# Side-chain changes in a nanobody against ArpU

The target is the putative autolysin regulatory protein ArpU.

Target sequence: MQLLREVDFKQTRCNARDVLKNFRRLERMAGRSLIDIKSPIITDMPKAPKHGNKAEDAIIQMMDIEAERDAILAALMALSLISRQILYYSFCVPDSFSNYRISREVGYSERSIQRMKSEALIEFAEAYKHGRIIAYK

Starting nanobody, numbered sequentially along the chain: QVQLVESGGGLVRTGGSLRLSCAASGSSSKFPAFKWYRQAPGLQREWIATIDSDGKTQYASSVEGRFTGSRENEETVYLYLNNLEPEDTAVYYCEVLDFETMKFYWGQGTQVTVSS

In silico complex, binder last:
């Protein structure tokens, strides 16, 4: 029987923050990738012989970006409504909300927001891709 | 279930102006942001503006300085289109993320046509 591994909560929270912050980038890339795919193709350019799957590669990358965005949203759905709001406002919006602004949005003190955020990050890590980002000591 | 209705589109001449509106209903006011997209014929959707819960705005470079977003309330936003060009011809959509479902919702769109 394998020994039970102790969770590294500090590192797990760091991993969760990194994943959540990635949502901003995924949103930007989705918009850029769509625009790039629709850019006019210059017909007088040399053909790319054995690599004529650039459009296919762009479509696959878009599917991966959308799948990762949806994975983040699915993990957030596993949390309480308040916890979703706290994590989304803290990490997923382009200009992260301060704890003061979050406290006004959700109706809890800044101290409560900080504690709830810390707890919600662990819950997010547990829900995200079946615990893939949980760190162990 | 969230329903979005865009309106205010129409036909204008180059240099003209329009005001688009987007109204959300069905779910409560748990929308972190309203986003505006447009889709010209044969092209993919292009993000053009975001209006957050405080009414702060961000714009794509293609429309910055010409388009202005504002938030009337928790469920209604506007997009003011100024100095319109033929390249702005598209169907304009708004989008929200609903915190209760964690899903994106889109309206039917409103047509903007800019003539020479």
């Amino acid at each position: 029987m394998q020994l039970l591994r102790e969770v590294d909560f500090k590192q797990t929270r760091c991993n969760a923050r990194d994943v959540l912050k990635n949502f901003r980038r995924l949103e930007r890339m989705a918009g850029r990738s769509l625009i790039d795919i629709k850019s006019p193709i210059i017909t007088d350019m040399p053909k790319a012989p054995k690599h004529g799957n650039k459009a296919e590669d762009a479509i696959i990358q878009m599917m991966d970006i959308e799948a990762e965005r949806d994975a983040i949203l699915a993990a957030l759905m596993a949390l309480s409504l308040i916890s979703r709001q706290i994590l989304y406002y803290s990490f997923c919006v382009p200009d992260s909300f301060s704890n003061y602004r979050i406290s006004r949005e959700v109706g809890y003190s800044e101290r409560s927001i900080q504690r709830m955020k810390s707890e919600a990050l662990i819950e997010f890590a547990e829900a995200y891709k079946h615990g893939r980002i949980i760190a162990y000591k | 279930q969230v329903q979005l209705v865009e309106s205010g589109g129409g036909l204008v001449r180059t240099g003209g102006s329009l005001r688009l509106s987007c109204a959300a209903s069905g779910s409560s006011s748990k929308f972190p942001a309203f986003k505006w997209y447009r889709q010209a014929p044969g092209l993919q959707r292009e993000w053009i503006a975001t209006i957050d819960s405080d009414g702060k705005t961000q714009y794509a470079s293609s429309v910055e300085g010409r388009f202005t977003g504002s938030r009337e309330n928790e469920e209604t936003v506007y997009l003011y289109l100024n100095n319109l060009e033929p390249e702005d011809t598209a169907v304009y959509y708004c989008e929200v993320l609903d915190f209760e479902t964690m899903k994106f919702y889109w309206g039917q769109g409103t047509q903007v046509t800019v003539s020479s």

All structures and binding effects described here are computed, not measured.

## Step 1: F99M

In the binder's CDR3 loop, F99 rests against target Q85, Y88 and Y89, with a backbone hydrogen bond to R84. The F99M variant is predicted to bind better and is carried forward. Methionine keeps the hydrogen bond and trades contact with Y89 for packing against R84, perhaps because a flexible chain fits here more easily than a ring.

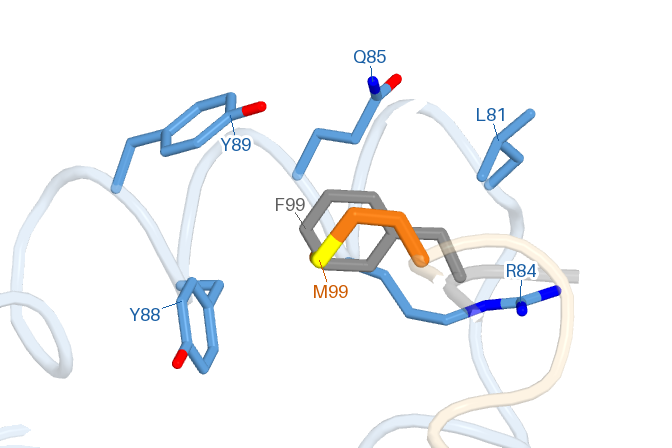
F99M, with the old side chain gray, the new one orange and target L81, R84, Q85, Y88 and Y89 blue. In every panel, a dashed line is a polar contact in that particular model; the text follows the consensus of the predictions, so the two can differ.

## Step 2: D54Q/F104Y

D54 in CDR2 forms salt bridges with target R101 and R104 but lies near the negative E105, while binder F104 in CDR3 touches target E27 and R69. In the model, D54Q/F104Y strengthens the interface, and both changes are kept. Q54 gives up the salt bridges but hydrogen-bonds to E105, and Y104 hydrogen-bonds to E27 and contacts target L73. Relief of charge repulsion, the added hydroxyl or both could be responsible.

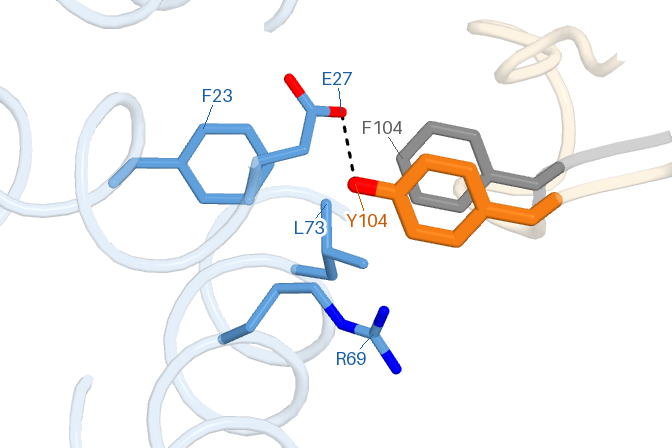
F104Y beside target F23, E27, R69 and L73.

## Step 3: Y104Q

Glutamine replaces the binder tyrosine that lies against target E27, R69 and L73. Predicted binding falls sharply, so tyrosine stays. The variant has no reliably modelled position on the target. Glutamine can form hydrogen bonds but probably cannot replace the ring's broad packing surface.

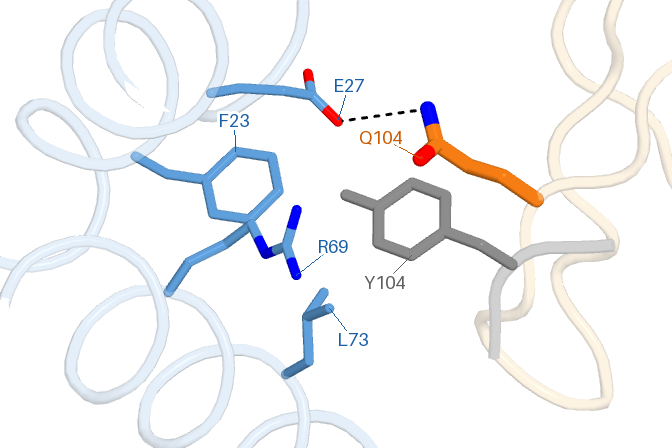
Y104Q with target F23, E27, R69 and L73.

## Step 4: K56N/L97I

K56 in CDR2 forms a salt bridge with target D95, and L97 in CDR3 touches target L73 and Y88. With K56N/L97I, the binder is expected to bind far less tightly, and the pair is dropped. N56 makes no stable contact, while I97 retains only Y88. The lost charge pair or isoleucine's branching nearer the backbone could each contribute.

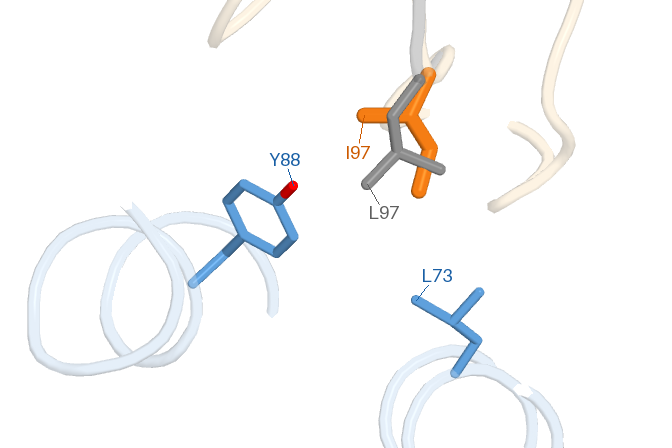
L97I with target L73 and Y88.

## Step 5: T101I

T101 in CDR3 only grazes target M77 and R84. The T101I variant is predicted to bind much worse and is set aside. No dependable complex emerges, and threonine's sparse contacts do not explain so large a loss.

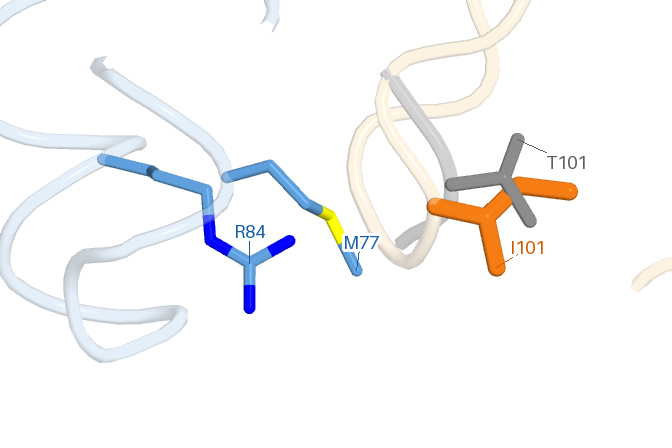
T101I near target M77 and R84.

## Step 6: K35Y

K35 in CDR1 forms a salt bridge with target E27. The model indicates that K35Y greatly weakens the interface, so lysine remains. Tyrosine hydrogen-bonds to target Y88 instead, which apparently does not compensate for removing a positive charge beside E27.

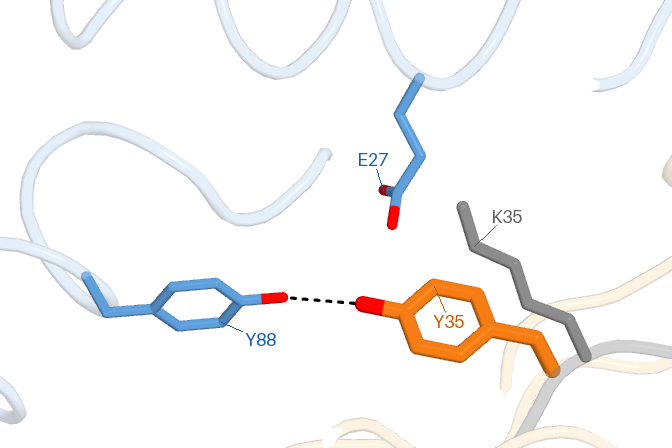
K35Y with target E27 and Y88.

## Step 7: D52K

This change reverses the charge of D52 in CDR2, which pairs with target R101. Computed binding moves downward, and the change is rejected. The binder shifts, placing K52 against target P94 and D95, while binder Q44 and K56 lose their respective contacts with target S33 and D95. Repulsion from R101 may drive the rearrangement.

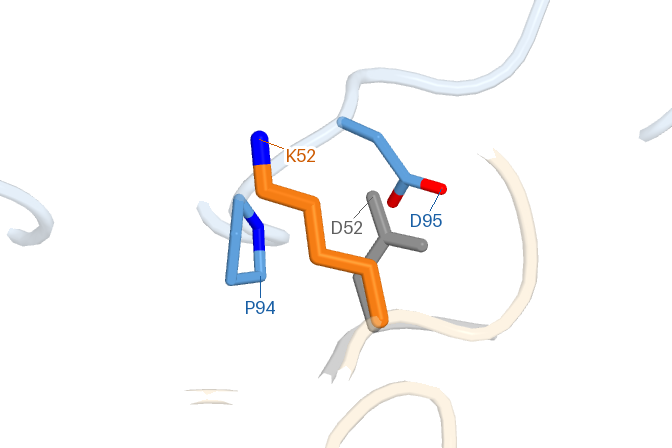
D52K near target P94 and D95, with the old binder laid onto the new pose.

## Step 8: Y104R

Arginine replaces binder Y104, which hydrogen-bonds to target E27 and lies against R69 and L73. With Y104R, binding is expected to be far weaker, so tyrosine is retained. The model cannot place this variant with confidence. Although arginine could pair with E27, it lacks the aromatic ring and might be repelled by R69.

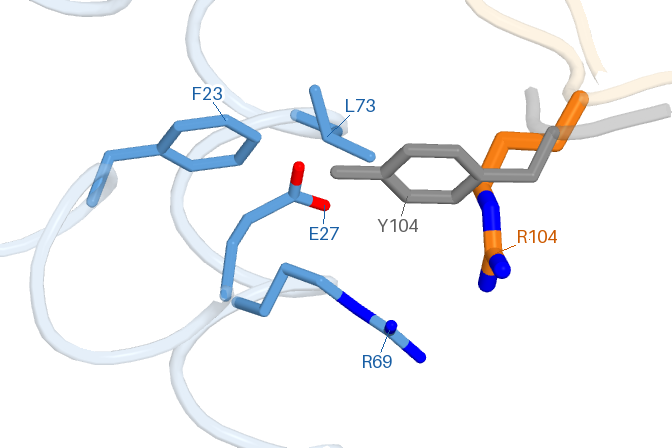
Y104R among target F23, E27, R69 and L73.

## Step 9: M99Q/E100Y

Binder M99 and E100 both make backbone hydrogen bonds to target R84, and M99 also nestles against R84, Q85 and Y88. The M99Q/E100Y variant is predicted to bind much worse and is discarded. Its bound arrangement is uncertain. A polar group at 99 or the loss of negative charge near R84 could be costly, but this step cannot separate them.

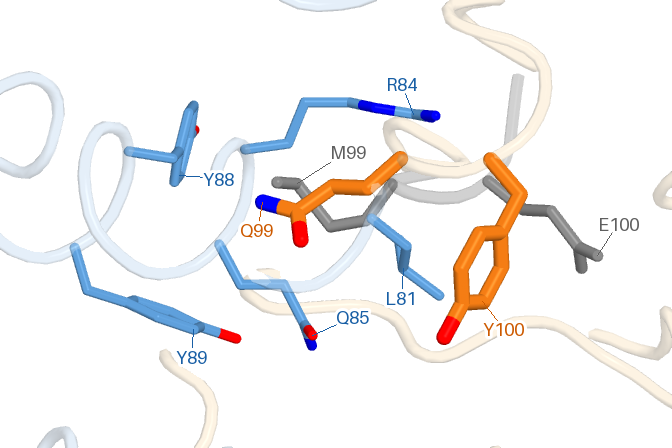
M99Q/E100Y laid onto the earlier design's pose, with target L81, R84, Q85, Y88 and Y89.

## Step 10: Q58S

Q58 in CDR2 lightly brushes target P94 and D95. In the model, Q58S leaves the interface about as strong, and the best design so far stands. Serine has no steady partner, and binder Q44 loses contact with target S33, suggesting that both contacts are peripheral.

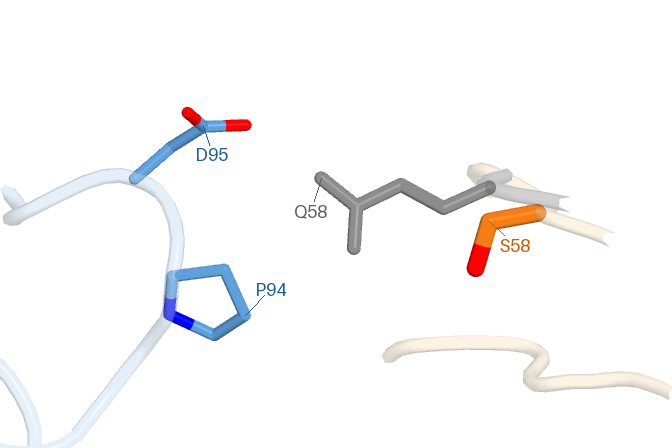
Q58S near target P94 and D95.

## Step 11: D52L/Y104F

Binder D52 pairs with target R101, while binder Y104 contacts target E27, R69 and L73. Predicted binding drops steeply with D52L/Y104F, so neither change is kept. In a shifted complex, L52 touches target P94, F104 keeps R69 and L73 but loses E27, and binder L97 leaves L73. Removing two polar interactions is a plausible cause, though their shares are unknown.

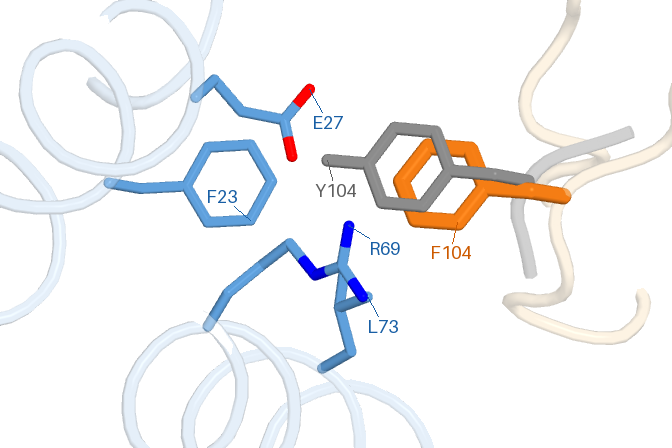
Y104F with target F23, E27, R69 and L73.

## Step 12: K35W/S53N

Binder K35 pairs with target E27, whereas S53 in CDR2 only skims target F97 and E105. With K35W/S53N, the binder is expected to bind much less tightly, and both changes are dropped. N53 hydrogen-bonds to target Y89 and E105 and rests on F97, but W35 scarcely reaches target Y88. The binder shifts, and its L97 and Y104 both lose target L73. These losses, together with the missing salt bridge, probably outweigh the new bonds.

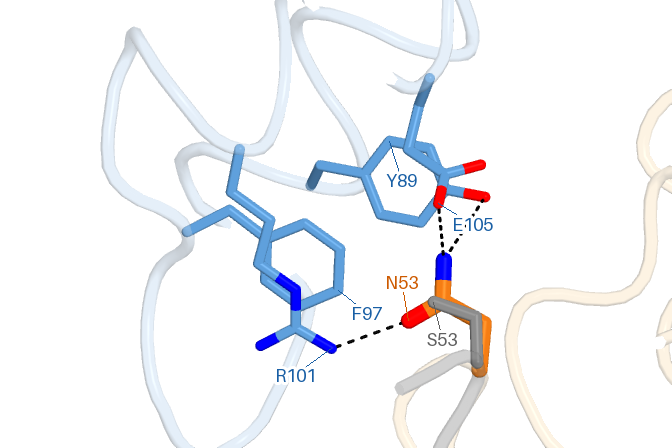
S53N with target Y89, F97, R101 and E105.

## Step 13: K35W/Y104N

Binder K35 and Y104 both engage target E27, through a salt bridge and a hydrogen bond respectively. The K35W/Y104N variant is predicted to bind far worse and is not adopted. No trustworthy arrangement is found. Either change could suffice, given the earlier single changes that remove the charge at 35 or the ring at 104.

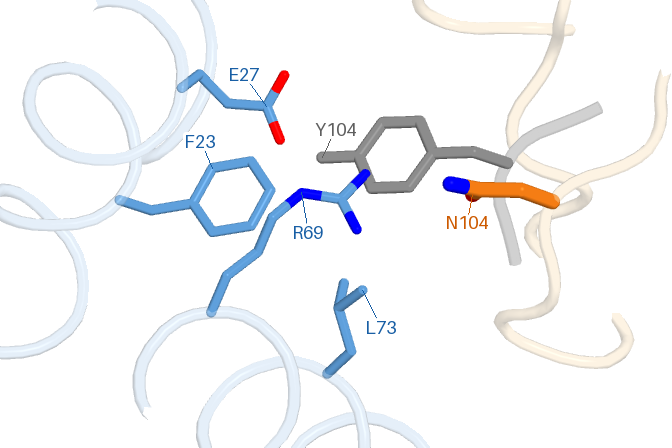
Y104N beside target F23, E27, R69 and L73.

## Step 14: L97M

Unbranched methionine replaces binder L97, which lies against target L73 and Y88. According to the model, L97M weakens the interface greatly, so leucine stays. Methionine touches the same two residues, leaving the result unexplained by contacts. Leucine's particular shape may matter more than hydrophobicity alone.

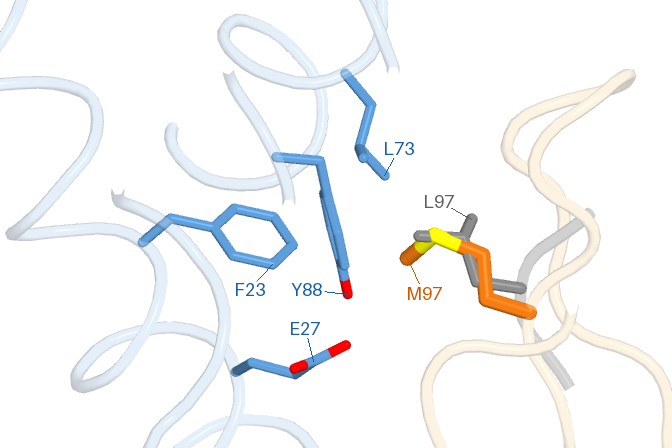
L97M among target F23, E27, L73 and Y88.

## Step 15: P32R

P32 in CDR1 sits against target Y88 and Y89. Computed binding declines sharply with P32R, and proline is retained. Arginine finds no stable partner, and the binder moves, bringing its F31 against target Y89 and E105. A compact, rigid proline probably suits this aromatic surface better than a long, charged chain.

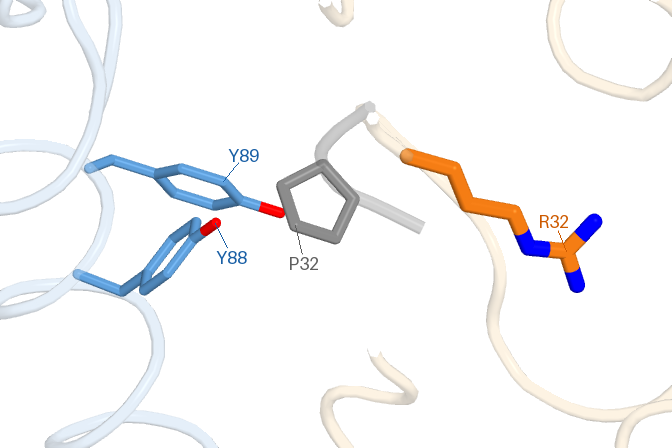
P32R beside target Y88 and Y89.

## Step 16: M99V

Binder M99 contacts target R84, Q85 and Y88, with a backbone hydrogen bond to R84. With M99V, the binder is expected to bind more tightly, and this becomes the best design so far. Valine preserves those interactions while the binder shifts. Its P32 gains target V93, and its A33 and D52 gain target P94, although binder Q44, Q54 and K56 lose target S33, R101 and D95 respectively. The smaller side chain may let CDR1 settle against the target loop.

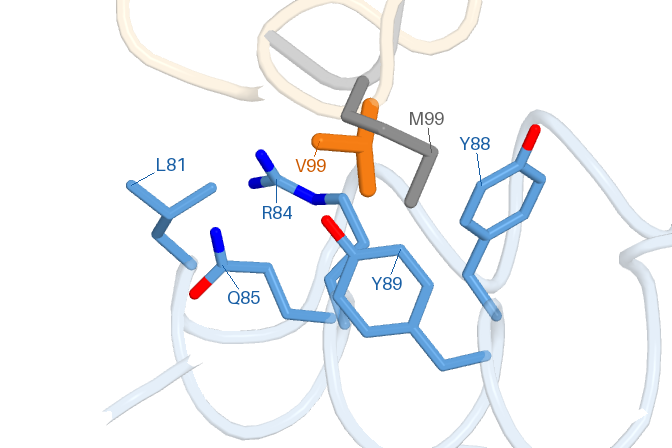
M99V with target L81, R84, Q85, Y88 and Y89.

## The resulting design and the target's preferences

The best design overall carries D54Q/F99V/F104Y. It is predicted to bind far better than the starting nanobody, with moderate confidence in the modelled interface.

Final sequence: QVQLVESGGGLVRTGGSLRLSCAASGSSSKFPAFKWYRQAPGLQREWIATIDSQGKTQYASSVEGRFTGSRENEETVYLYLNNLEPEDTAVYYCEVLDVETMKYYWGQGTQVTVSS

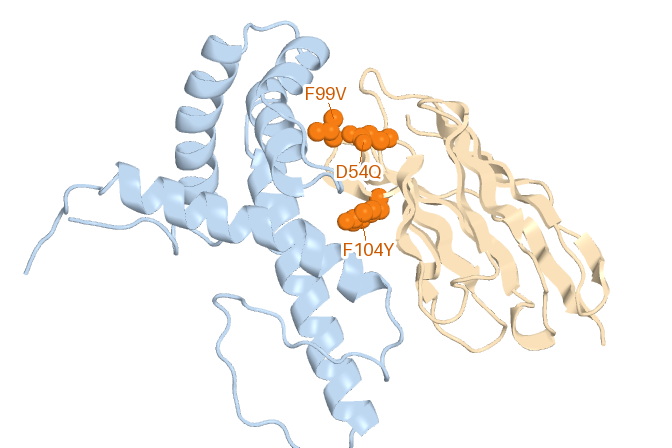
The whole final complex, with the target pale blue, the binder pale orange and the D54Q/F99V/F104Y side chains as orange spheres.

The predictions favor a largely nonpolar CDR3 face against the target's helices. This means leucine at binder position 97, against target F23, L73 and Y88, and a compact hydrophobic residue at 99, where valine surpasses methionine and methionine surpasses phenylalanine. Binder positions 99 and 100 hold target R84 through backbone hydrogen bonds. Binder M102 covers target L73, L76, M77 and R84, although no alternative is tested. Binder position 104 appears to need an aromatic ring, and tyrosine, favored together with glutamine at 54, adds a hydrogen bond to target E27.

Around this core, the predictions favor keeping binder P32 against target Y88, binder K35 beside target E27, and threonine at 101. Aspartate is also preferred at 52, though its salt bridge may not be the whole reason: in the final model it lies against target P94 and the like-charged D95, while binder S53 hydrogen-bonds to target D95 and R101. The predictions argue against removing the ring at 104, placing bulky aromatics at 35, introducing positive charge at 32 or 52, and treating hydrophobic residues at 97 as interchangeable.